# Interface mutations in a nanobody designed against a GFA family protein

Target, a GFA family protein: MRLPQTGGCQCGKVRYALTEEPQSVYTCHCTACQRWTSSAFSMGLVVPETAIRLSGVEPKRLQRVADSGRVNTRLVCPECGCWICGIPRDGLVRVRAGSLDDTSWLRPTRHIWTRSKQPWIIFAPSDEVFEAQPPT

Starting nanobody (VHH): EVQLVESGGGLVQPGGSLRLSCAASGFTFFQYWLSWVRQAPGKGLEWIGRISVFGDTKYNPSLKSLVTISRDNSKNTLYLQMNSLRAEDTATYYCATSLGDSGEGAYDYWGQGTTVTVSS

A model of the two together, with the target as the first chain:
Amino acid sequence: MRLPQTGGCQCGKVRYALTEEPQSVYTCHCTACQRWTSSAFSMGLVVPETAIRLSGVEPKRLQRVADSGRVNTRLVCPECGCWICGIPRDGLVRVRAGSLDDTSWLRPTRHIWTRSKQPWIIFAPSDEVFEAQPPT
Amino acid sequence: EVQLVESGGGLVQPGGSLRLSCAASGFTFFQYWLSWVRQAPGKGLEWIGRISVFGDTKYNPSLKSLVTISRDNSKNTLYLQMNSLRAEDTATYYCATSLGDSGEGAYDYWGQGTTVTVSS
Repeated sequence: MRLPQTGGCQCGKVRYALTEEPQSVYTCHCTACQRWTSSAFSMGLVVPETAIRLSGVEPKRLQRVADSGRVNTRLVCPECGCWICGIPRDGLVRVRAGSLDDTSWLRPTRHIWTRSKQPWIIFAPSDEVFEAQPPT
Repeated sequence: EVQLVESGGGLVQPGGSLRLSCAASGFTFFQYWLSWVRQAPGKGLEWIGRISVFGDTKYNPSLKSLVTISRDNSKNTLYLQMNSLRAEDTATYYCATSLGDSGEGAYDYWGQGTTVTVSS
């Protein structure tokens, strides 16, 4: 794939550019991700916060306190509601992979929270599979 | 015209606290990293820290326990909270930006500064 990789929301008002290759492309099978994406799983990619440049309209922050007390933050387009990314954790931002303009190079090799995956899903044998949150 | 205007400086007693503000205009505030830098009398510039477009902060290790940087994108304002002030914190405090990718490096735009004096 070529840099920069661009993306944004459905309506085009929130935009970004990625200036580095993703450190990983992954799927999350937790029930929250299934609900928030209305899909069997969410797909994300990981970049340093220095590698994502925002433009257009400021994203809206949506916060939810999980049962564990942890705060989950999503950045969404304030107009169309598309989920773009989270906030940094340890200097890394998790971007919604489907928000890229060019998705043809995406190949998730890391799958997390698979204890709640939909049963029809099959992973390649070489992929990393984690029943819950992987060790940091 | 890009403008950065610091305020909130003044005289403070040792051990006191102070919050500085930086009002920004002439650019799309939420899109850019912002930084605080200070200059004590007769000394060089000292980087205090920066805040990303996501609100994530990084600080000069020697100042990390004394300062907190925040931003309010709805008010186009950058803040510096300083606690447990000492005479050595006497300086002119500047906000700065490159209108670029990060807040660590040469800055193209600077405010005029606000002076903090910590009297012994």

The site comprised target residues Glu49 to Arg61, a stretch of strand and loop, together with nearby Leu75, Pro88 and Val93. The nanobody's CDR1 lay mainly along the target's Gly56 to Pro59 loop, CDR2 gathered around target Glu49, and CDR3 reached target Arg53.

All structures, and all judgments of whether binding rose, fell or held, came from computation rather than measurement. Each mutant was built on and compared with the best design so far, called the reference. Numbering is sequential along each chain rather than by an antibody scheme, and residues belong to the nanobody unless assigned to the target.

## CDR2 around target Glu49, and the flanking loops

The first mutant combined Phe30Gly with Ser52Arg. In CDR1, Phe30 had rested against target Val57, Glu58 and Pro59, while Ser52 in CDR2 had formed a hydrogen bond with target Glu49. The pair was expected to hurt greatly. No reliable complex was obtained, which could reflect the missing ring, crowding by arginine, or both.

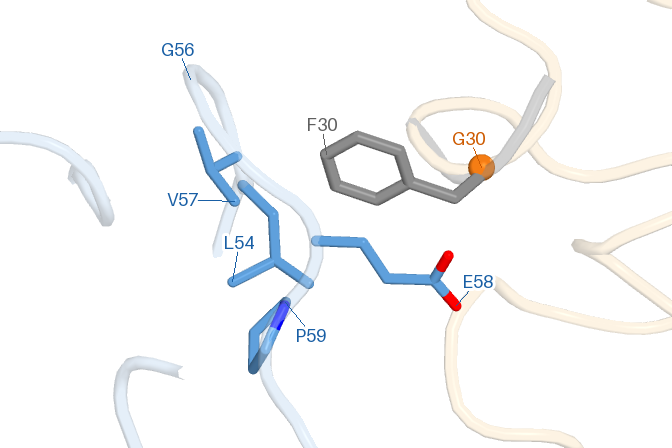
Phe30Gly overlaid on the reference pose, with the old side chain in gray, the new residue in orange, and target Leu54 and Gly56 to Pro59 in blue. Throughout, dashed lines are the polar contacts of just the one model drawn; a bond that most other predictions lack is treated as absent in the text.

Phe30Leu with Ser52Arg altered the same loop packing and hydrogen bond, this time with an aliphatic side chain at position 30. It was far inferior by the score and could not be placed with confidence. Keeping position 30 hydrophobic was apparently not enough alongside Arg52.

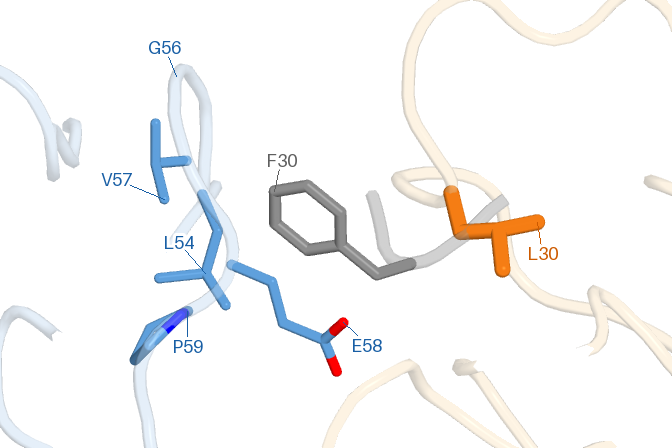
Phe30Leu overlaid on the reference pose beside target Leu54 and Gly56 to Pro59.

Ser52Arg was next paired with Gly55Glu, replacing the serine bonded to target Glu49 and a CDR2 glycine that grazed target Arg61. These mutations were expected to hurt severely, and the binding geometry was uncertain. Although each new charge was opposite to that of its target neighbor, the loop may have lacked room for long side chains.

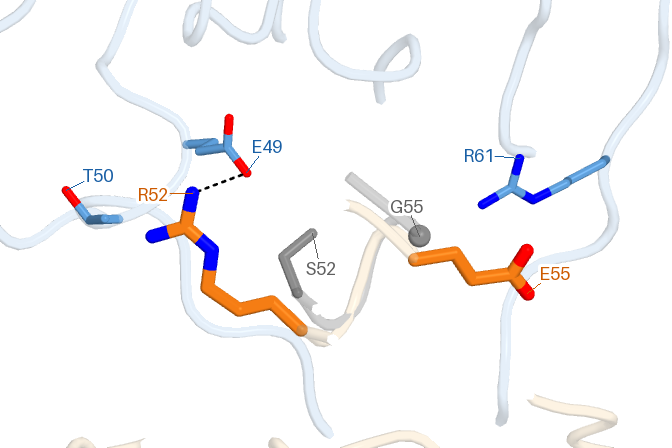
Ser52Arg and Gly55Glu with target Glu49, Thr50 and Arg61.

Ser52Pro changed the same serine and came with Asp101Asn in CDR3, where the aspartate had lain against target Arg53 in a salt bridge. By the score, the mutant was far inferior. It gave no dependable pose. Proline lacks serine's hydroxyl and asparagine lacks aspartate's charge, but their effects could not be separated.

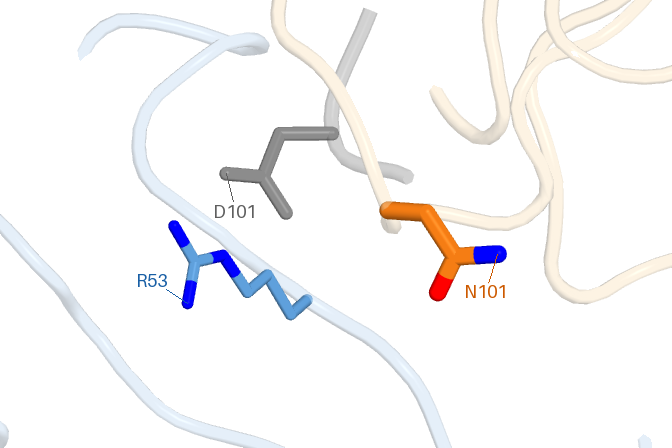
Asp101Asn superimposed on the reference pose near target Arg53.

Asp56Ser changed a single CDR2 residue, which had touched target Glu49 and Pro88 with its carboxylate near that of the glutamate. The mutation was expected to help greatly, and the mutant became the reference. Ser56 formed a hydrogen bond with target Glu49, so the gain probably came from exchanging repulsion between like charges for a favorable polar contact. Meanwhile, Asp101 lost its salt bridge to target Arg53 and settled against target Thr50.

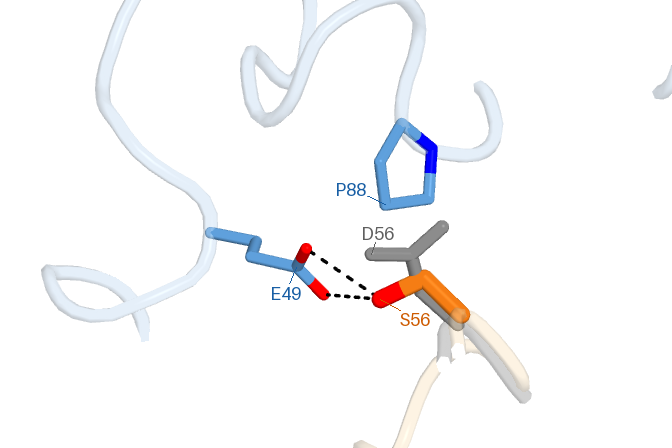
Asp56Ser with target Glu49 and Pro88.

## Contacts along the target strand and its adjoining loop

Val53Ile and Asp101Gly were introduced together. Val53 in CDR2 had contacted target Leu54, and Asp101 had leaned on target Thr50. This mutant was superior by the score, and both mutations were carried forward. Ile53 kept the contact with target Leu54, Gly101 only brushed target Thr50, and Phe30 lost a contact with target Gly56. A larger hydrophobic side chain may have fitted the leucine better, or shedding an unpaired charge may have helped.

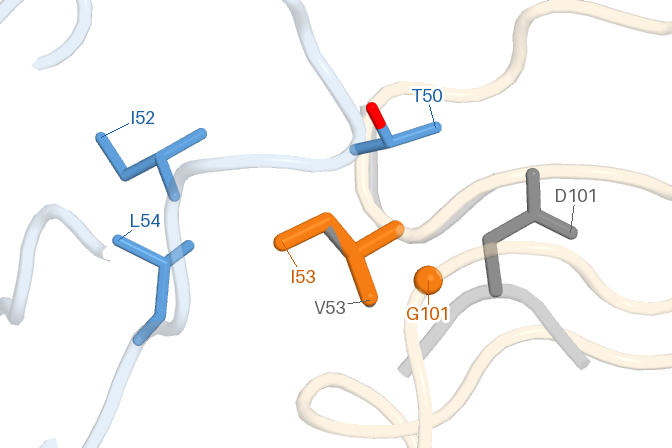
Val53Ile and Asp101Gly with target Thr50, Ile52 and Leu54.

Phe30Ser with Gly101Glu replaced the ring lying on target Val57, Glu58 and Pro59 and the glycine beside target Thr50. The combination was expected to hurt badly. With no trustworthy pose, lost loop packing was a plausible cause, but the added acid could also have contributed.

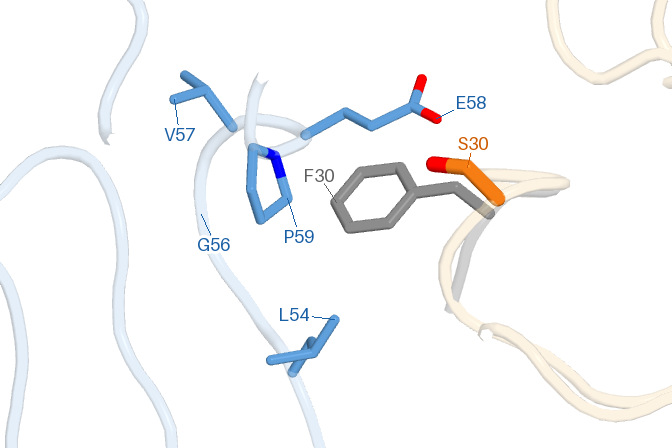
Phe30Ser superimposed on the reference pose beside target Leu54 and Gly56 to Pro59.

Phe54Tyr added a hydroxyl to a CDR2 ring that had sat among target Glu49, Ile52, Leu75, Pro88 and Val93, with a backbone hydrogen bond to target Arg61. The mutant was far inferior by the score. Tyr54 bonded to the backbone of target Glu49 and touched target Ile87, but lost target Leu75 and Arg61. Ser52 and Ser56 both lost their hydrogen bonds to target Glu49, although Arg50 gained a salt bridge to it and Ser56 met target Pro88. Fitting a hydroxyl into this largely hydrophobic pocket probably disturbed the surrounding polar contacts.

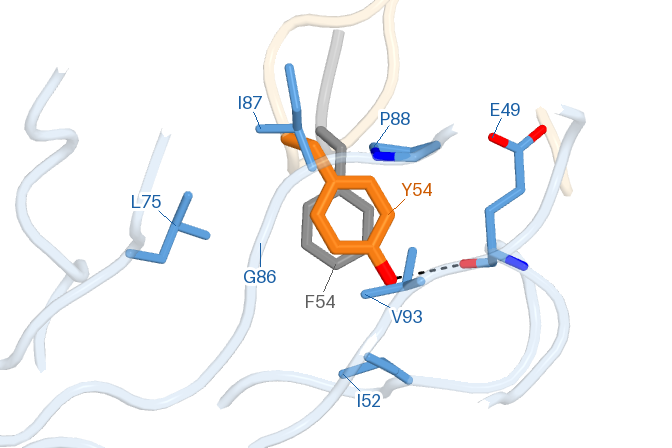
Phe54Tyr among target Glu49, Ile52, Leu75, Ile87, Pro88 and Val93.

Phe30Gln put a polar amide in place of the ring that covered target Val57, Glu58 and Pro59. This mutation alone was expected to hurt greatly. Gln30 reached only target Glu58, while Phe54 gained a contact with target Leu54. A flexible amide seemed a poor substitute for a broad aromatic face.

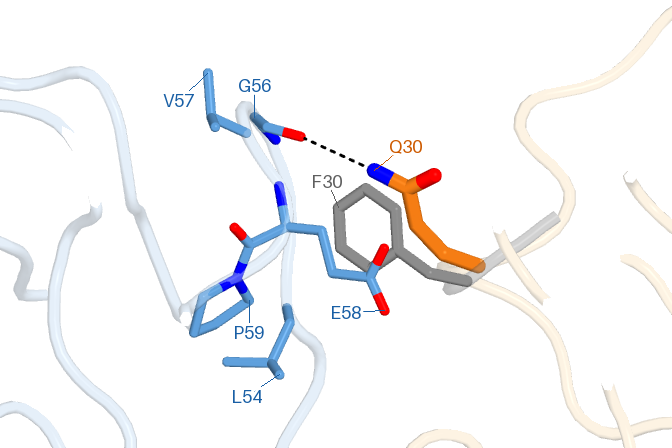
Phe30Gln beside target Leu54 and Gly56 to Pro59.

Gln31Glu in CDR1 was combined with Leu99Arg in CDR3. In the reference, Gln31 lay against target Leu54 and Ser55, and Leu99 had no consistent target contact. The pair was expected to help and entered the reference. Glu31 touched target Ser55 and hydrogen-bonded to the backbone of target Gly56, while Arg99 bonded to the backbone of target Leu54. Phe30 also extended its packing to target Ser55 and Gly56. Better anchoring to the target's main chain was a likely reason, though neither mutation was tested alone.

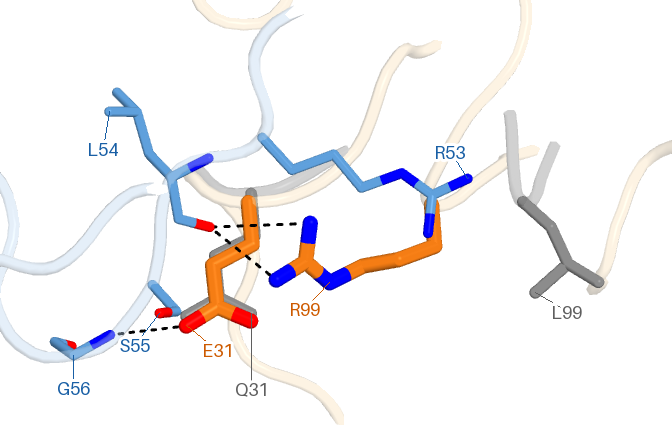
Gln31Glu and Leu99Arg with target Arg53, Leu54, Ser55 and Gly56.

## The CDR2 pocket and its rim

Phe54Tyr with Arg99Thr changed the pocket-filling ring and the arginine bonded to the backbone of target Leu54. By the score, this mutant was far inferior. Tyr54 retained the phenylalanine's contacts this time, but Thr99 made no lasting contact and Ser52 lost its hydrogen bond to target Glu49. That bond disappeared in both tyrosine mutants, suggesting a recurring disturbance of CDR2, perhaps compounded here by the loss of arginine.

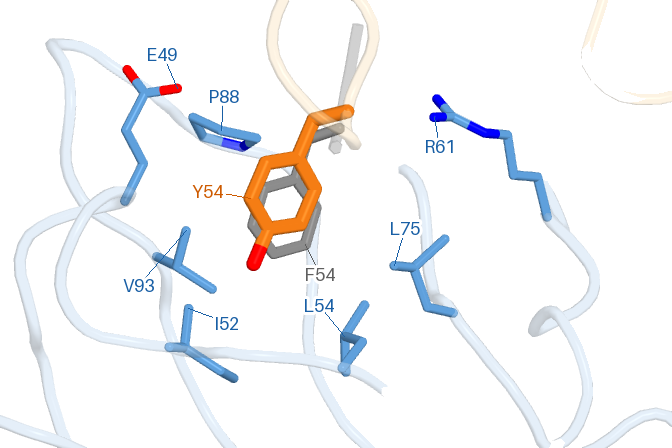
Phe54Tyr with target Glu49, Ile52, Leu54, Arg61, Leu75, Pro88 and Val93.

Gly55Asn added a side chain where glycine had only skimmed target Arg61. Predicted binding was essentially unchanged, and the reference was retained. Asn55 made equally slight contact, consistent with a position at the edge of the interface. A salt bridge appeared between Arg50 and target Glu49 without evident benefit.

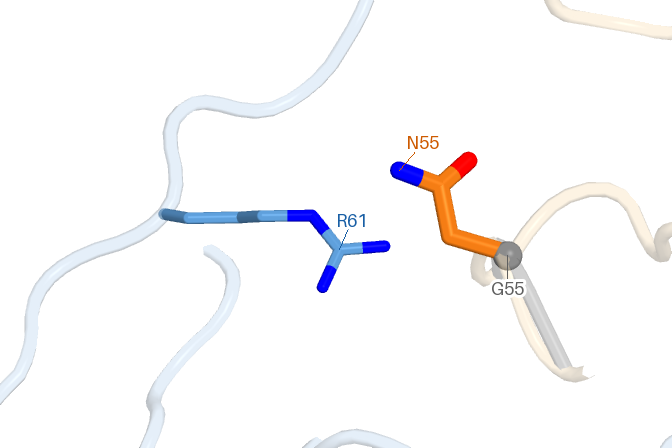
Gly55Asn beside target Arg61.

## The aromatic contacts and their polar surroundings

Phe30Ser was paired with Tyr107Phe. Phe30 now spanned target Ser55 to Pro59, whereas Tyr107 in CDR3 had no regular partner on the target. The mutant was inferior by the score. Ser30 touched only target Glu58 and Phe107 stayed out of steady contact, making reduced loop coverage the more likely cause.

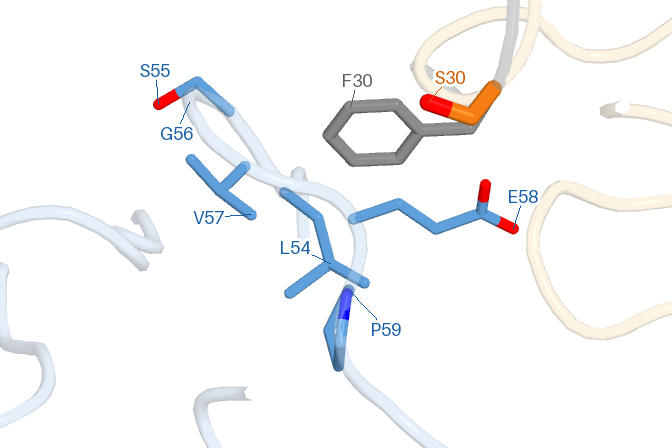
Phe30Ser alongside target Leu54 to Pro59.

Ser52Asn and Ser56Arg replaced the serines that hydrogen-bonded to target Glu49. Together they were expected to hurt severely. Asn52 kept a hydrogen bond to that glutamate, and Arg56 formed a salt bridge with it while touching target Pro88. However, Trp33 in CDR1 no longer rested on target Glu49. The larger side chains may have crowded this region, as the new contacts alone did not explain so large a decline.

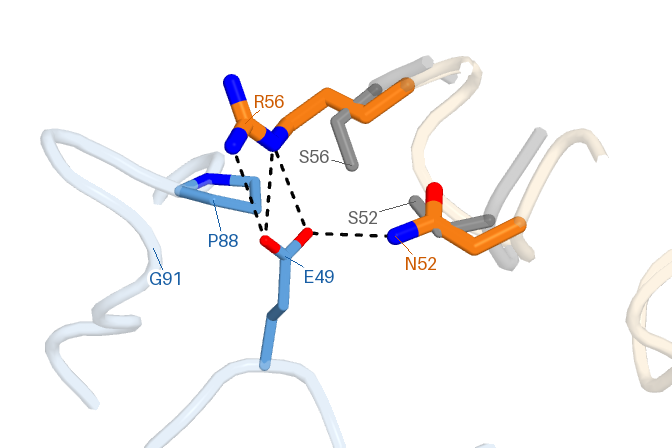
Ser52Asn and Ser56Arg with target Glu49, Pro88 and Gly91.

Arg99Met and Gly100Gln altered adjacent CDR3 residues, the first bonded to the backbone of target Leu54 and the second in marginal contact with target Arg53. The result was inferior by the score. Met99 found no stable partner, and Gln100 still scarcely reached target Arg53. Methionine's side chain cannot donate a hydrogen bond, so loss of the backbone anchor, also seen with threonine, was the probable cost.

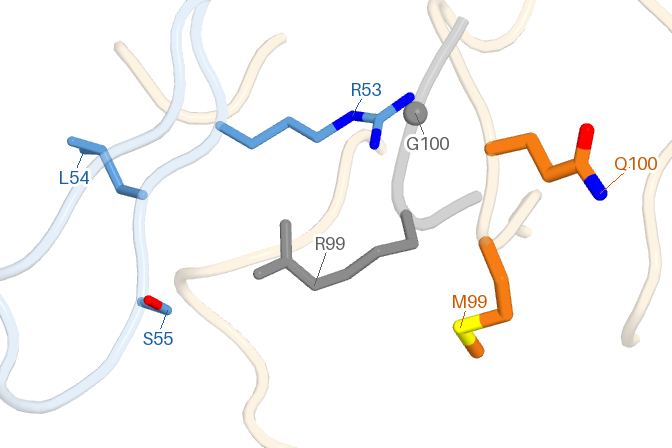
Arg99Met and Gly100Gln with target Arg53, Leu54 and Ser55.

Glu31Gln and Trp33Ser both lay in CDR1. Glu31 had contacted target Ser55 and bonded to the backbone of target Gly56, and Trp33 had covered target Glu49 and Thr50. These mutations were expected to hurt greatly. Gln31 touched target Leu54 and Ser55 without the backbone bond, Ser33 had no persistent contact, and Phe30 withdrew from target Ser55 and Gly56. A new salt bridge from Arg50 to target Glu49 apparently could not offset these losses across CDR1.

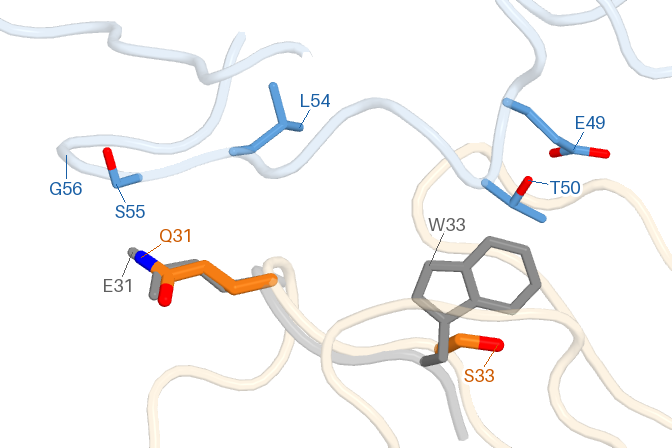
Glu31Gln and Trp33Ser with target Glu49, Thr50 and Leu54 to Gly56.

Phe30Ser was then made alone, replacing the ring that stretched from target Ser55 to Pro59. By the score it was inferior. Ser30 again contacted only target Glu58, supporting the inference that lost packing was enough to explain the earlier result with Tyr107Phe.

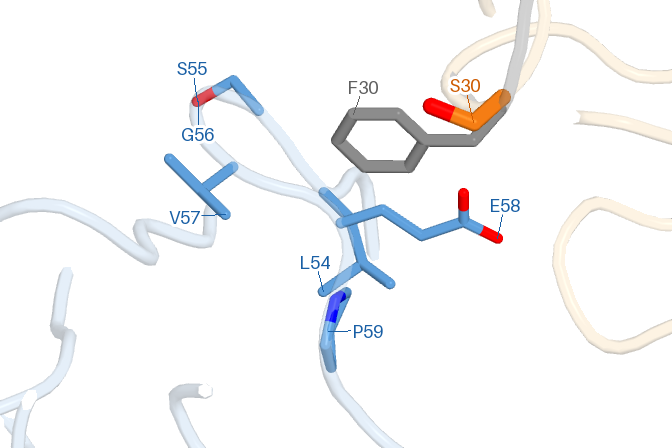
Phe30Ser with target residues Leu54 to Pro59.

Ser56Phe with Ser102Arg replaced a serine bonded to target Glu49 and a CDR3 serine that lightly touched target Thr50. The pair was expected to hurt. Phe56 lay against target Ile87 and Pro88, while Arg102 contacted target Thr50 and formed a salt bridge with target Glu20. Losing the hydrogen bond to target Glu49 may have outweighed these additions, though the mutations were not separated.

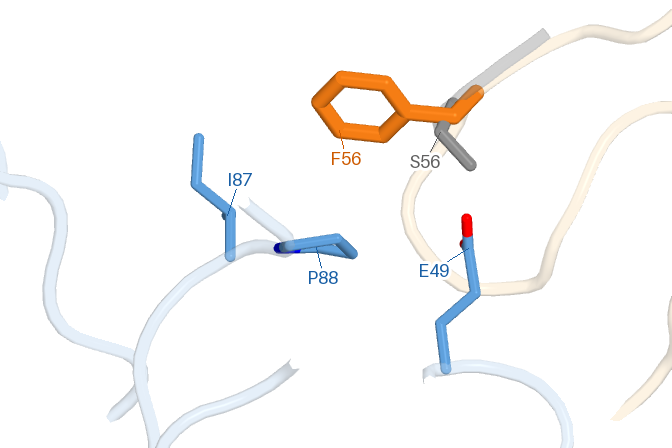
Ser56Phe with target Glu49, Ile87 and Pro88.

## The whole interface

The best design carried Gln31Glu, Val53Ile, Asp56Ser, Leu99Arg and Asp101Gly. It was far superior to the start by the score, and its interface was predicted with confidence.

Its sequence was: EVQLVESGGGLVQPGGSLRLSCAASGFTFFEYWLSWVRQAPGKGLEWIGRISIFGSTKYNPSLKSLVTISRDNSKNTLYLQMNSLRAEDTATYYCATSRGGSGEGAYDYWGQGTTVTVSS

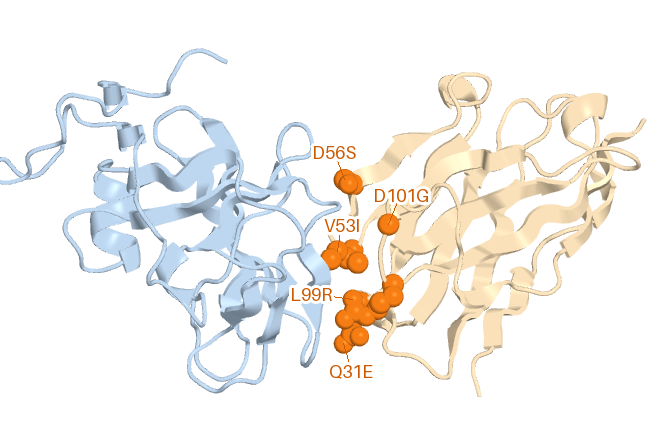
The final complex, with the target in pale blue, the nanobody in pale orange, and side chains that differ from the start as orange spheres.

The predictions favored an interface carried by aromatic rings: Phe30 across the target's Ser55 to Pro59 segment, Trp33 over target Glu49 and Thr50, and Phe54 in the pocket lined by target Ile52, Leu75, Pro88 and Val93. Around target Glu49, they favored small, neutral hydrogen-bond donors, namely serines at positions 52 and 56. Hydrophobic Ile53 against target Leu54, glycine at position 101, and the bonds from Glu31 and Arg99 to the target backbone were also favored, although only as paired mutations. Framework Asn73 bonded to target Glu58 but was never varied.

The predictions argued against small or polar residues at position 30, tyrosine at position 54, and an acid at position 56. Combinations that replaced Ser52, Trp33 or Arg99, or put a bulky residue at position 56, also fared poorly. Added salt bridges did not by themselves improve predicted binding, which appeared to depend more on preserving the aromatic packing and the hydrogen bonds around it.